The target is a carrier domain-containing protein from Streptomyces.

Target sequence: MIDADRVLFDGVTGAIRKAKQMNGDPGDYEITPASRLDADLAMDSLDHVAMLVAIEEEFGVIASDEDFALGSVTTVADVMDVVRRLTDVPRH

Starting binder: PPSPEEEAELRRLLEEFVAFLEKAMKEAEARKAAAEDELEAERLEFFIASLRFIRRRAERLKEKGDVEKFRAFVEEQRGAIEKFLAQ

Predicted starting complex, target first:
């Protein structure tokens, strides 16, 4: 049985690690669904953007302000929830 | 909805920010052309992609008509971009 949350978790954490690597802040961060992007993973605003760019590339989606930018995305689990919505939405 | 004065301020803020982003892109392109290793060039390519994403988000946020939220967004992004380029 494929665990969809595990697939999402692996994709989102990969995007976070790529974002930090590209912005010159590589490291071996422990990441869990409860990890807070700012407080636990030390992500600044450019890291957040880089994560979203990587998510768009990984999942083939378009990130909008309503989906990510309105102050309600604070944990890795929150990011996973948004990505789940974007990948479940029919094109038409 | 924003007043005519607020709409004019949003337009001015976006125009100034777009000009800032264009300067940042030109700087990043110049550094990429001069880069001696592939990792630095890849980082600069990813930074340029991030600037395009930020421009797209700024244009959408300007459409929402909240001057204070837009100004806060621009200031935060400007700071992070300047920090990256200072390296």
């Amino acid at each position: 049985m494929i665990d969809a949350d595990r697939v999402l978790f692996d994709g989102v954490t990969g995007a976070i690690r790529k974002a930090k690597q590209m912005n010159g802040d590589p490291g071996d961060y422990e990441i869990t669904p409860a990890s807070r992007l700012d407080a636990d993973l030390a992500m600044d605003s450019l890291d957040h953007v880089a994560m979203l760019v990587a998510i768009e590339e990984e999942f083939g989606v378009i990130a909008s302000d309503e989906d990510f930018a309105l102050g309600s995305v604070t944990t890795v689990a929150d990011v996973m929830d948004v990505v789940r919505r974007l990948t479940d939405v029919p094109r038409h | 909805p924003p007043s005519p004065e607020e709409e004019a301020e949003l337009r001015r803020l976006l125009e100034e920010f777009v000009a800032f982003l264009e300067k940042a892109m030109k700087e990043a392109e110049a550094r990429k052309a001069a880069a001696e290793d592939e990792l630095e060039a890849e980082r600069l390519e990813f930074f340029i992609a991030s600037l395009r994403f930020i421009r797209r988000r700024a244009e959408r946020l300007k459409e929402k008509g909240d001057v204070e939220k837009f100004r806060a967004f621009v200031e935060e992004q400007r700071g992070a971009i300047e920090k990256f380029l200072a390296q």

All structures and effects on binding described here are computed predictions, presumably reasonable guesses but not measurements.

Problem: The starting binder is the first template, the best design so far. Its Ile54 rests against target Val49, and its Lys64 forms a salt bridge with target Glu66. How does a variant with the helix 2 edits I54A and K64A fare?

Solution: It scores level with the template, which stays. Ala54 only grazes target Val49 and the bridges to Glu66 vanish, while binder Gln77 gains a hydrogen bond to the backbone of target Ser45. The lost contacts seem dispensable or compensated.

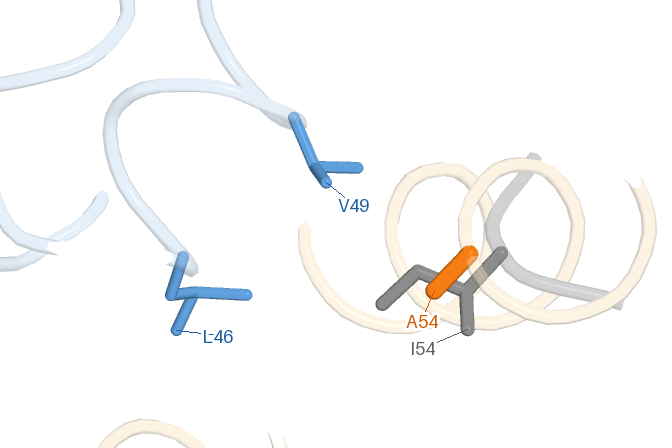
I54A beside target Leu46 and Val49, with the old side chain gray, the new one orange and target residues blue. Throughout, dashed lines are the polar contacts of just the one model drawn; the text goes by what most predictions agree on, which may be fewer bonds.

Problem: Binder Ala80, on helix 3, lightly brushes target Ser45 and Leu46. What does A80S do?

Solution: Predicted binding is about the same, and the edit is dropped. Ser80 hydrogen-bonds to target Ser45 and lies against Leu46. The bond may only repay the cost of taking the hydroxyl out of water.

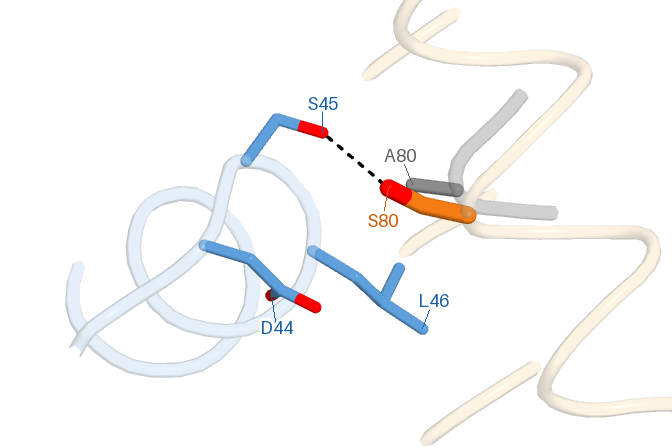
A80S with target Asp44, Ser45 and Leu46.

Problem: Binder Lys69, on helix 3, has no lasting target contact, while Ala80 skims target Ser45 and Leu46. What follows from K69I with A80I?

Solution: This variant scores below the template. Ile80 presses on target Ser45 and Leu46, and binder Arg60 loses its bridge to target Glu66. Bulk at position 80 or an exposed hydrophobic group at 69 could be responsible.

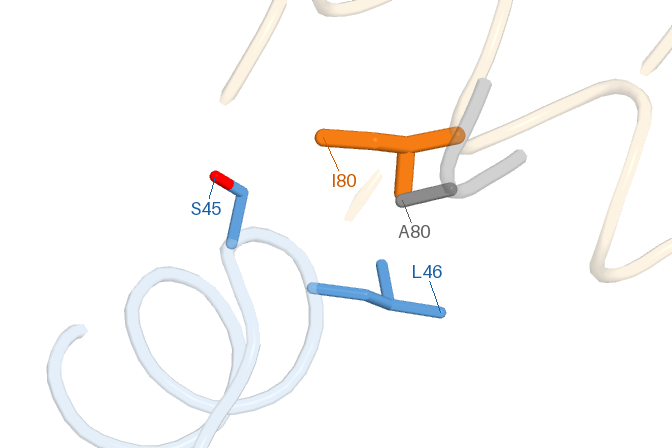
A80I with target Ser45 and Leu46.

Problem: Binder Arg57, on helix 2, makes a salt bridge with target Asp65. What happens with R57L?

Solution: Predicted binding is far weaker. The binder adopts a different pose, with Leu57 against target Met22, Leu46, Val49 and Ala50. Leucine may draw this part of the helix toward that hydrophobic patch, at the expense of the original fit.

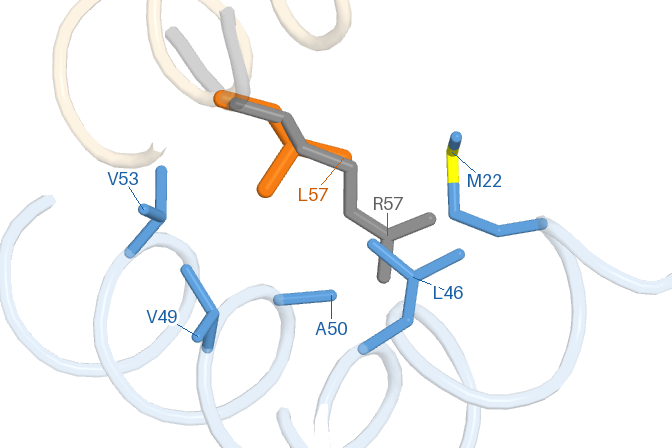
R57L, with the old binder laid onto the new pose, near target Met22, Leu46, Val49 and Ala50.

Problem: Binder Lys83, on helix 3, only just reaches target Asp44. Does K83Q matter?

Solution: The variant scores about even with the template and is set aside. Gln83 has no stable partner on the target, which suggests that the glancing charge pair contributes little.

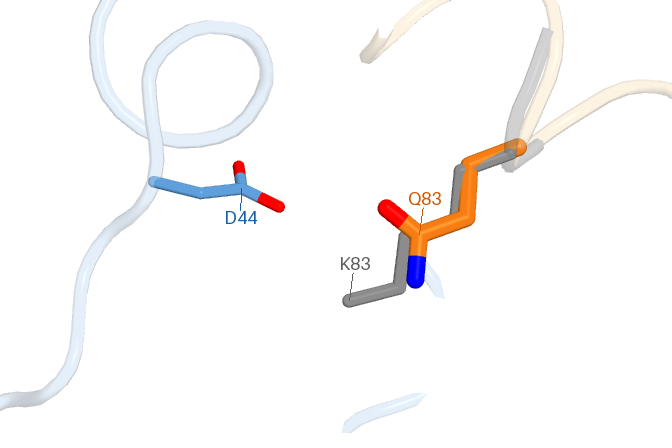
K83Q with target Asp44.

Problem: Binder Phe53, on helix 2, nestles among target Val49, Leu52, Val53, Glu56 and Ala63, and binder Lys64 pairs with target Glu66. How do F53Y and K64R fare together?

Solution: They score below the template. Arg64 keeps the salt bridge, and Tyr53 keeps most of the packing while hydrogen-bonding to the backbone of target Ala63. A hydroxyl may suit this largely nonpolar site poorly, though neither edit is tested alone.

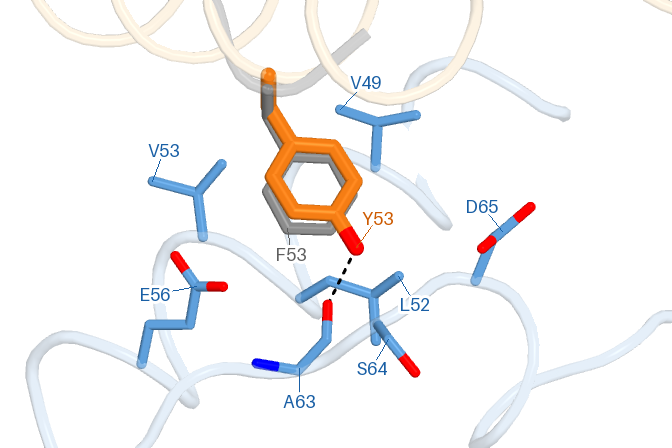
F53Y among target Val49, Leu52, Val53, Glu56 and Ala63.

Problem: R57H replaces the binder arginine that pairs with target Asp65 by a shorter, mostly neutral ring. What is the effect?

Solution: Predicted binding hardly moves, and the template stays. Binder His57 and Leu61 both lie against target Asp65, so packing may stand in for the salt bridge.

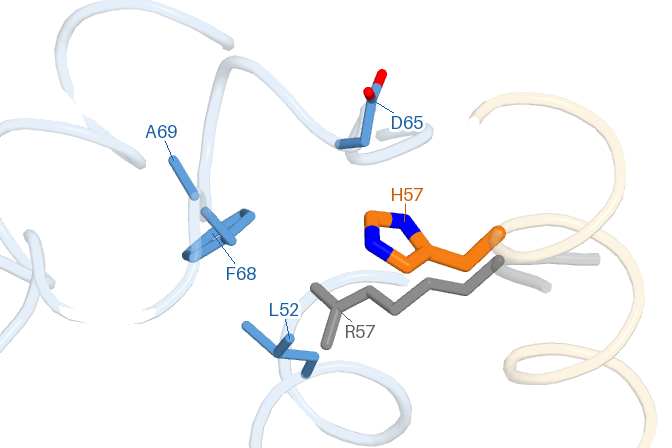
R57H with target Leu52, Asp65, Phe68 and Ala69.

Problem: Binder Phe46, on helix 2, sits among target Lys18, Met22, Ala50, Val53 and Ala54. What does F46Y bring?

Solution: The variant roughly ties with the template and is not kept. Tyr46 hydrogen-bonds to target Glu57 but leaves Ala50, and binder Phe53 loses its packing on target Val53 and Glu56. Gains and losses plausibly cancel.

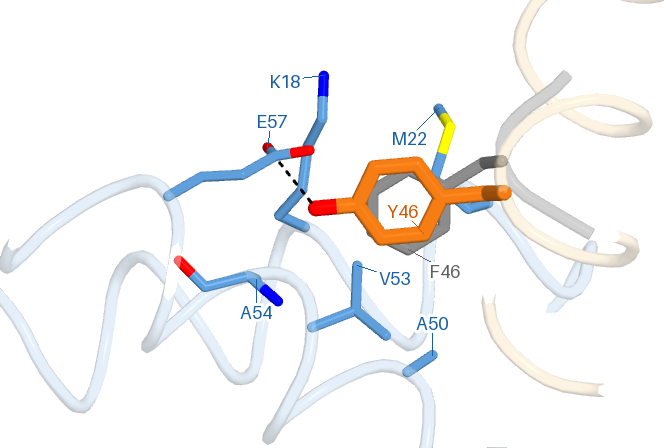
F46Y among target Lys18, Met22, Val53, Ala54 and Glu57.

Problem: Binder Arg43, on helix 2, lies along target Met22 and hydrogen-bonds to its backbone, while binder Phe46 fills the neighboring site. What comes of R43E with F46N?

Solution: The variant scores far below the template. It cannot be placed on the target with confidence, so its contacts are unknown. Losing the aromatic ring, the arginine's hold or both probably removes an anchor.

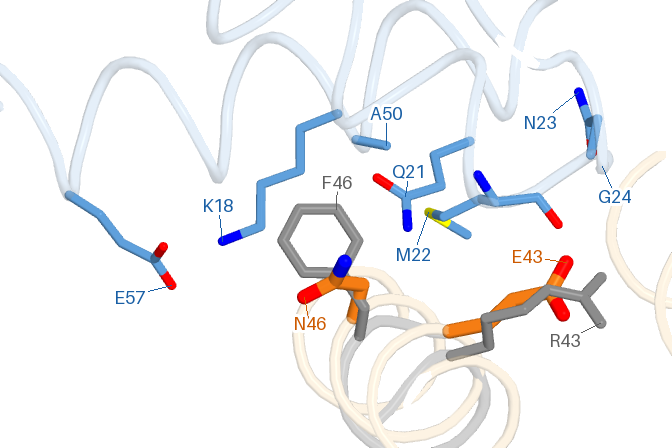
F46N and R43E with target Lys18, Gln21, Met22, Ala50 and Glu57.

Problem: Binder Ala49, on helix 2, makes only faint contact with target Val53. How does A49R fare?

Solution: Predicted binding is stronger, and this variant becomes the template. Arg49 forms a salt bridge with target Glu57. Its long, positive side chain likely helps by reaching an acidic residue at the rim of the hydrophobic patch.

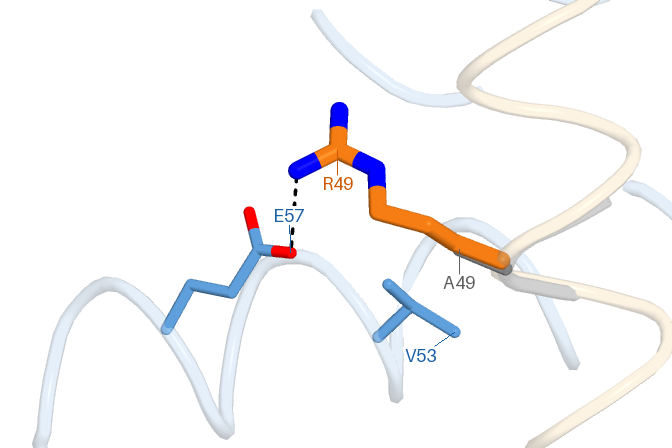
A49R with target Val53 and Glu57.

Problem: Binder Arg43 holds target Met22, and binder Arg49 now pairs with target Glu57. What do R43L and R49H do?

Solution: Together they score below the template. Leu43 rests on target Gln21 and His49 on target Val53, with both the backbone hydrogen bond and the salt bridge gone. Either loss could explain the result.

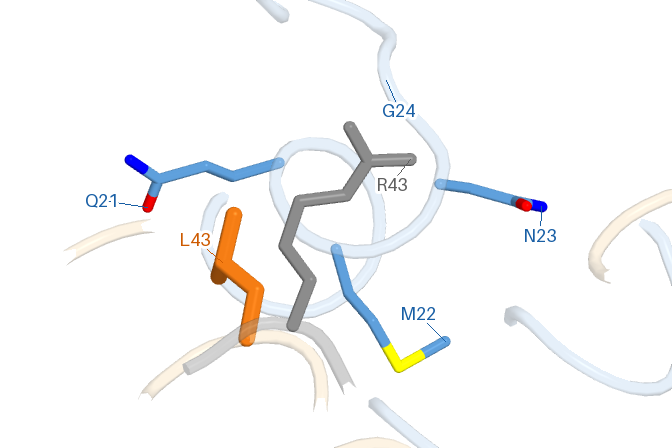
R43L with target Gln21, Met22, Asn23 and Gly24.

Problem: On helix 2, binder Ser50 grazes target Leu46, Val49, Ala50 and Val53, while binder Phe53 covers target Val49, Leu52, Val53, Glu56 and Ala63. What about S50I with F53L?

Solution: Predicted binding is weaker. Ile50 fits against target Met22, Val49, Ala50 and Val53, but Leu53 misses target Glu56 and Ala63. Binder Phe47 leaves target Leu46, and binder Arg49 nears the like-charged target Lys18. The lost ring or the bulk of isoleucine may be to blame.

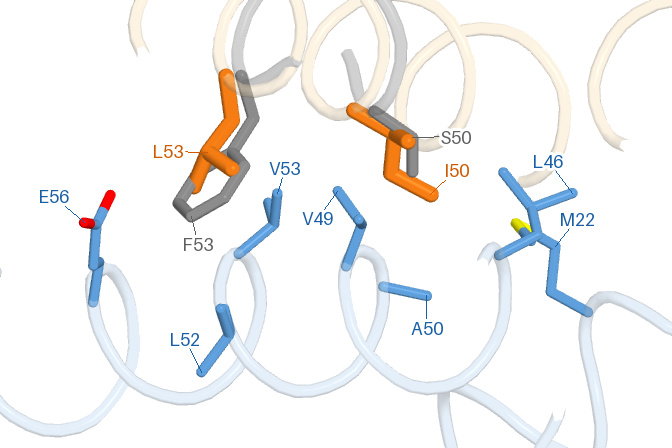
F53L and S50I with target Met22, Val49, Ala50, Leu52, Val53 and Glu56.

Problem: Binder Ala72, on helix 3, has no consistent contact with the target. Does A72K change anything?

Solution: The variant scores above the template and replaces it. Lys72 merely brushes target Leu70. Binder Arg57 gains a hydrogen bond to the backbone of target Ala63, and binder Glu76 comes away from target Ser45. These contacts do not clearly explain the gain.

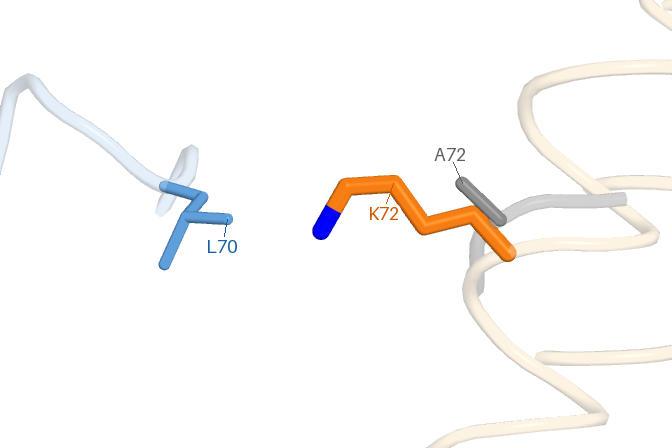
A72K with target Leu70.

Problem: Binder Ser50 hovers over target Met22, Leu46, Val49, Ala50 and Val53, and binder Gln77, on helix 3, leans on target Ser45. How do S50V and Q77M fare?

Solution: Predicted binding is stronger, and both edits enter the template. Val50 settles on target Met22, Ala50 and Val53, and Met77 spans target Ser45 and Val49. Fuller hydrophobic coverage probably outweighs losses such as binder Phe47 leaving target Leu46, though neither edit can be credited alone.

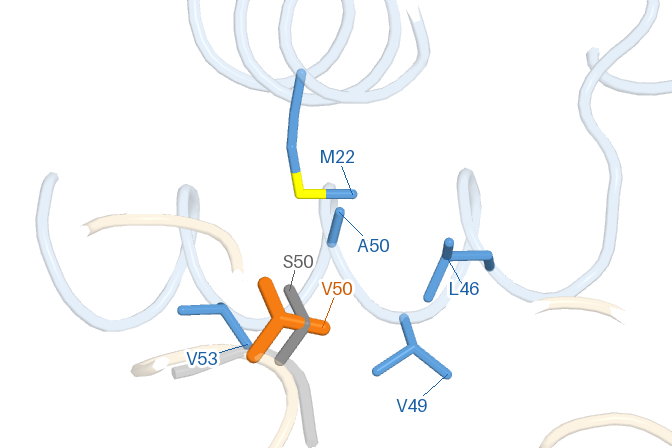
S50V with target Met22, Leu46, Val49, Ala50 and Val53.

Problem: Binder Arg57 bridges to target Asp65 and hydrogen-bonds to the backbone of target Ala63. What does reversing its charge with R57E do?

Solution: The variant scores on a par with the template, which is retained. Glu57 lies against target Ser64 and Asp65 and hydrogen-bonds to the Asp65 backbone despite their like charges. Binder Arg56 takes over the bond to target Ala63 and binder Arg60 pairs with target Glu66, so neighbors appear to compensate.

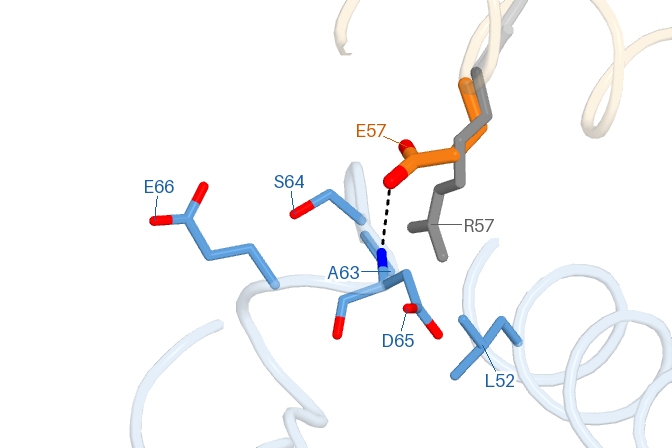
R57E with target Ala63, Ser64, Asp65 and Glu66.

Problem: Binder Phe46 is seated among target Lys18, Met22, Ala50, Val53 and Ala54, and binder Phe73, on helix 3, skims target Val49. What results from F46W with F73T?

Solution: Predicted binding is far weaker. Trp46 hydrogen-bonds to the backbone of target Lys18 but loses Ala50, binder Val50 leaves target Val53, and binder Met77 leaves target Ser45. The larger ring may disturb the fit, or threonine may unsettle helix 3.

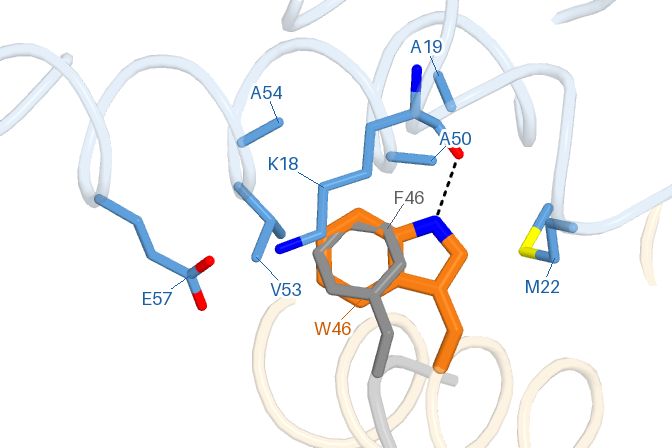
F46W among target Lys18, Met22, Ala50, Val53 and Ala54.

Problem: R57M puts a flexible, uncharged side chain in place of the binder arginine that engages target Ala63 and Asp65. How does it fare?

Solution: Predicted binding is essentially unchanged, and the template stays. Met57 rests on target Asp65 without the polar bonds, and binder Phe53 regains target Ala63. Since histidine and glutamate are also tolerated, the salt bridge looks optional. The drop with leucine, on an earlier template, may owe more to its shape than to lost charge.

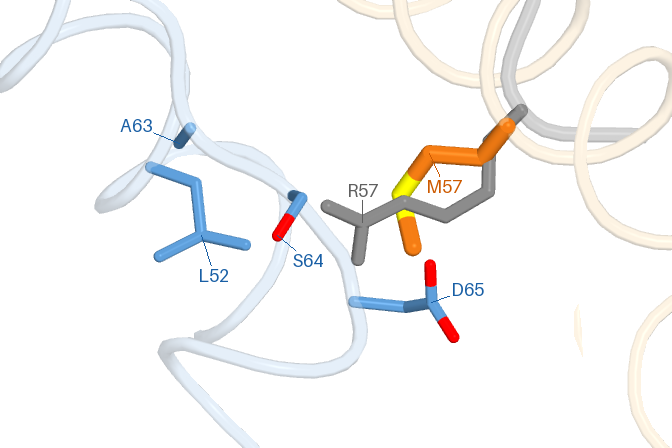
R57M with target Leu52, Ala63, Ser64 and Asp65.

The best design carries A49R, S50V, A72K and Q77M. It scores far above the starting binder, and its interface is predicted with confidence.

Final binder: PPSPEEEAELRRLLEEFVAFLEKAMKEAEARKAAAEDELEAERLEFFIRVLRFIRRRAERLKEKGDVEKFRKFVEEMRGAIEKFLAQ

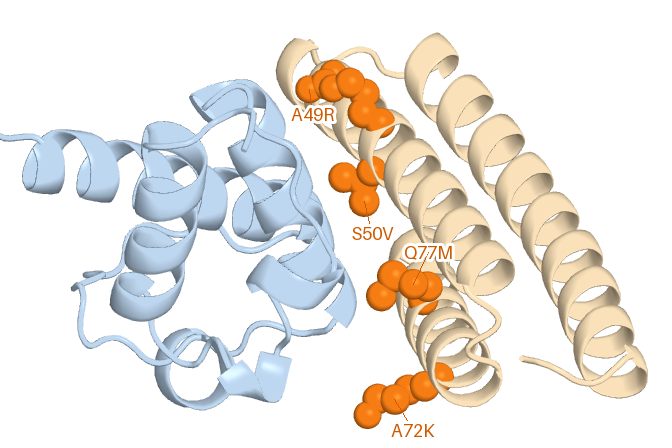
The final complex, with the target pale blue, the binder pale orange and the side chains that differ from the start as orange spheres.

The predictions favor a binder that covers target Met22, Leu46, Val49, Ala50, Leu52 and Val53 with nonpolar side chains of fitting size. On binder helix 2, that means phenylalanine at 46 and 53 with valine at 50 between them, supported from helix 3 by Met77, a small Ala80 and Phe84. At the rim, they favor binder Arg43 on the backbone of target Met22 and binder Arg49 paired with target Glu57. Binder Lys72 helps for unclear reasons, and position 57 accepts arginine, histidine, glutamate or methionine.

Adding a hydroxyl at binder position 46 or 80 brings a hydrogen bond but no predicted gain. The predictions argue against leucine at 57 and, less certainly because these edits come in pairs, against asparagine or tryptophan at 46, tyrosine or leucine at 53, isoleucine at 50 or 80, and giving up the arginines at 43 and 49.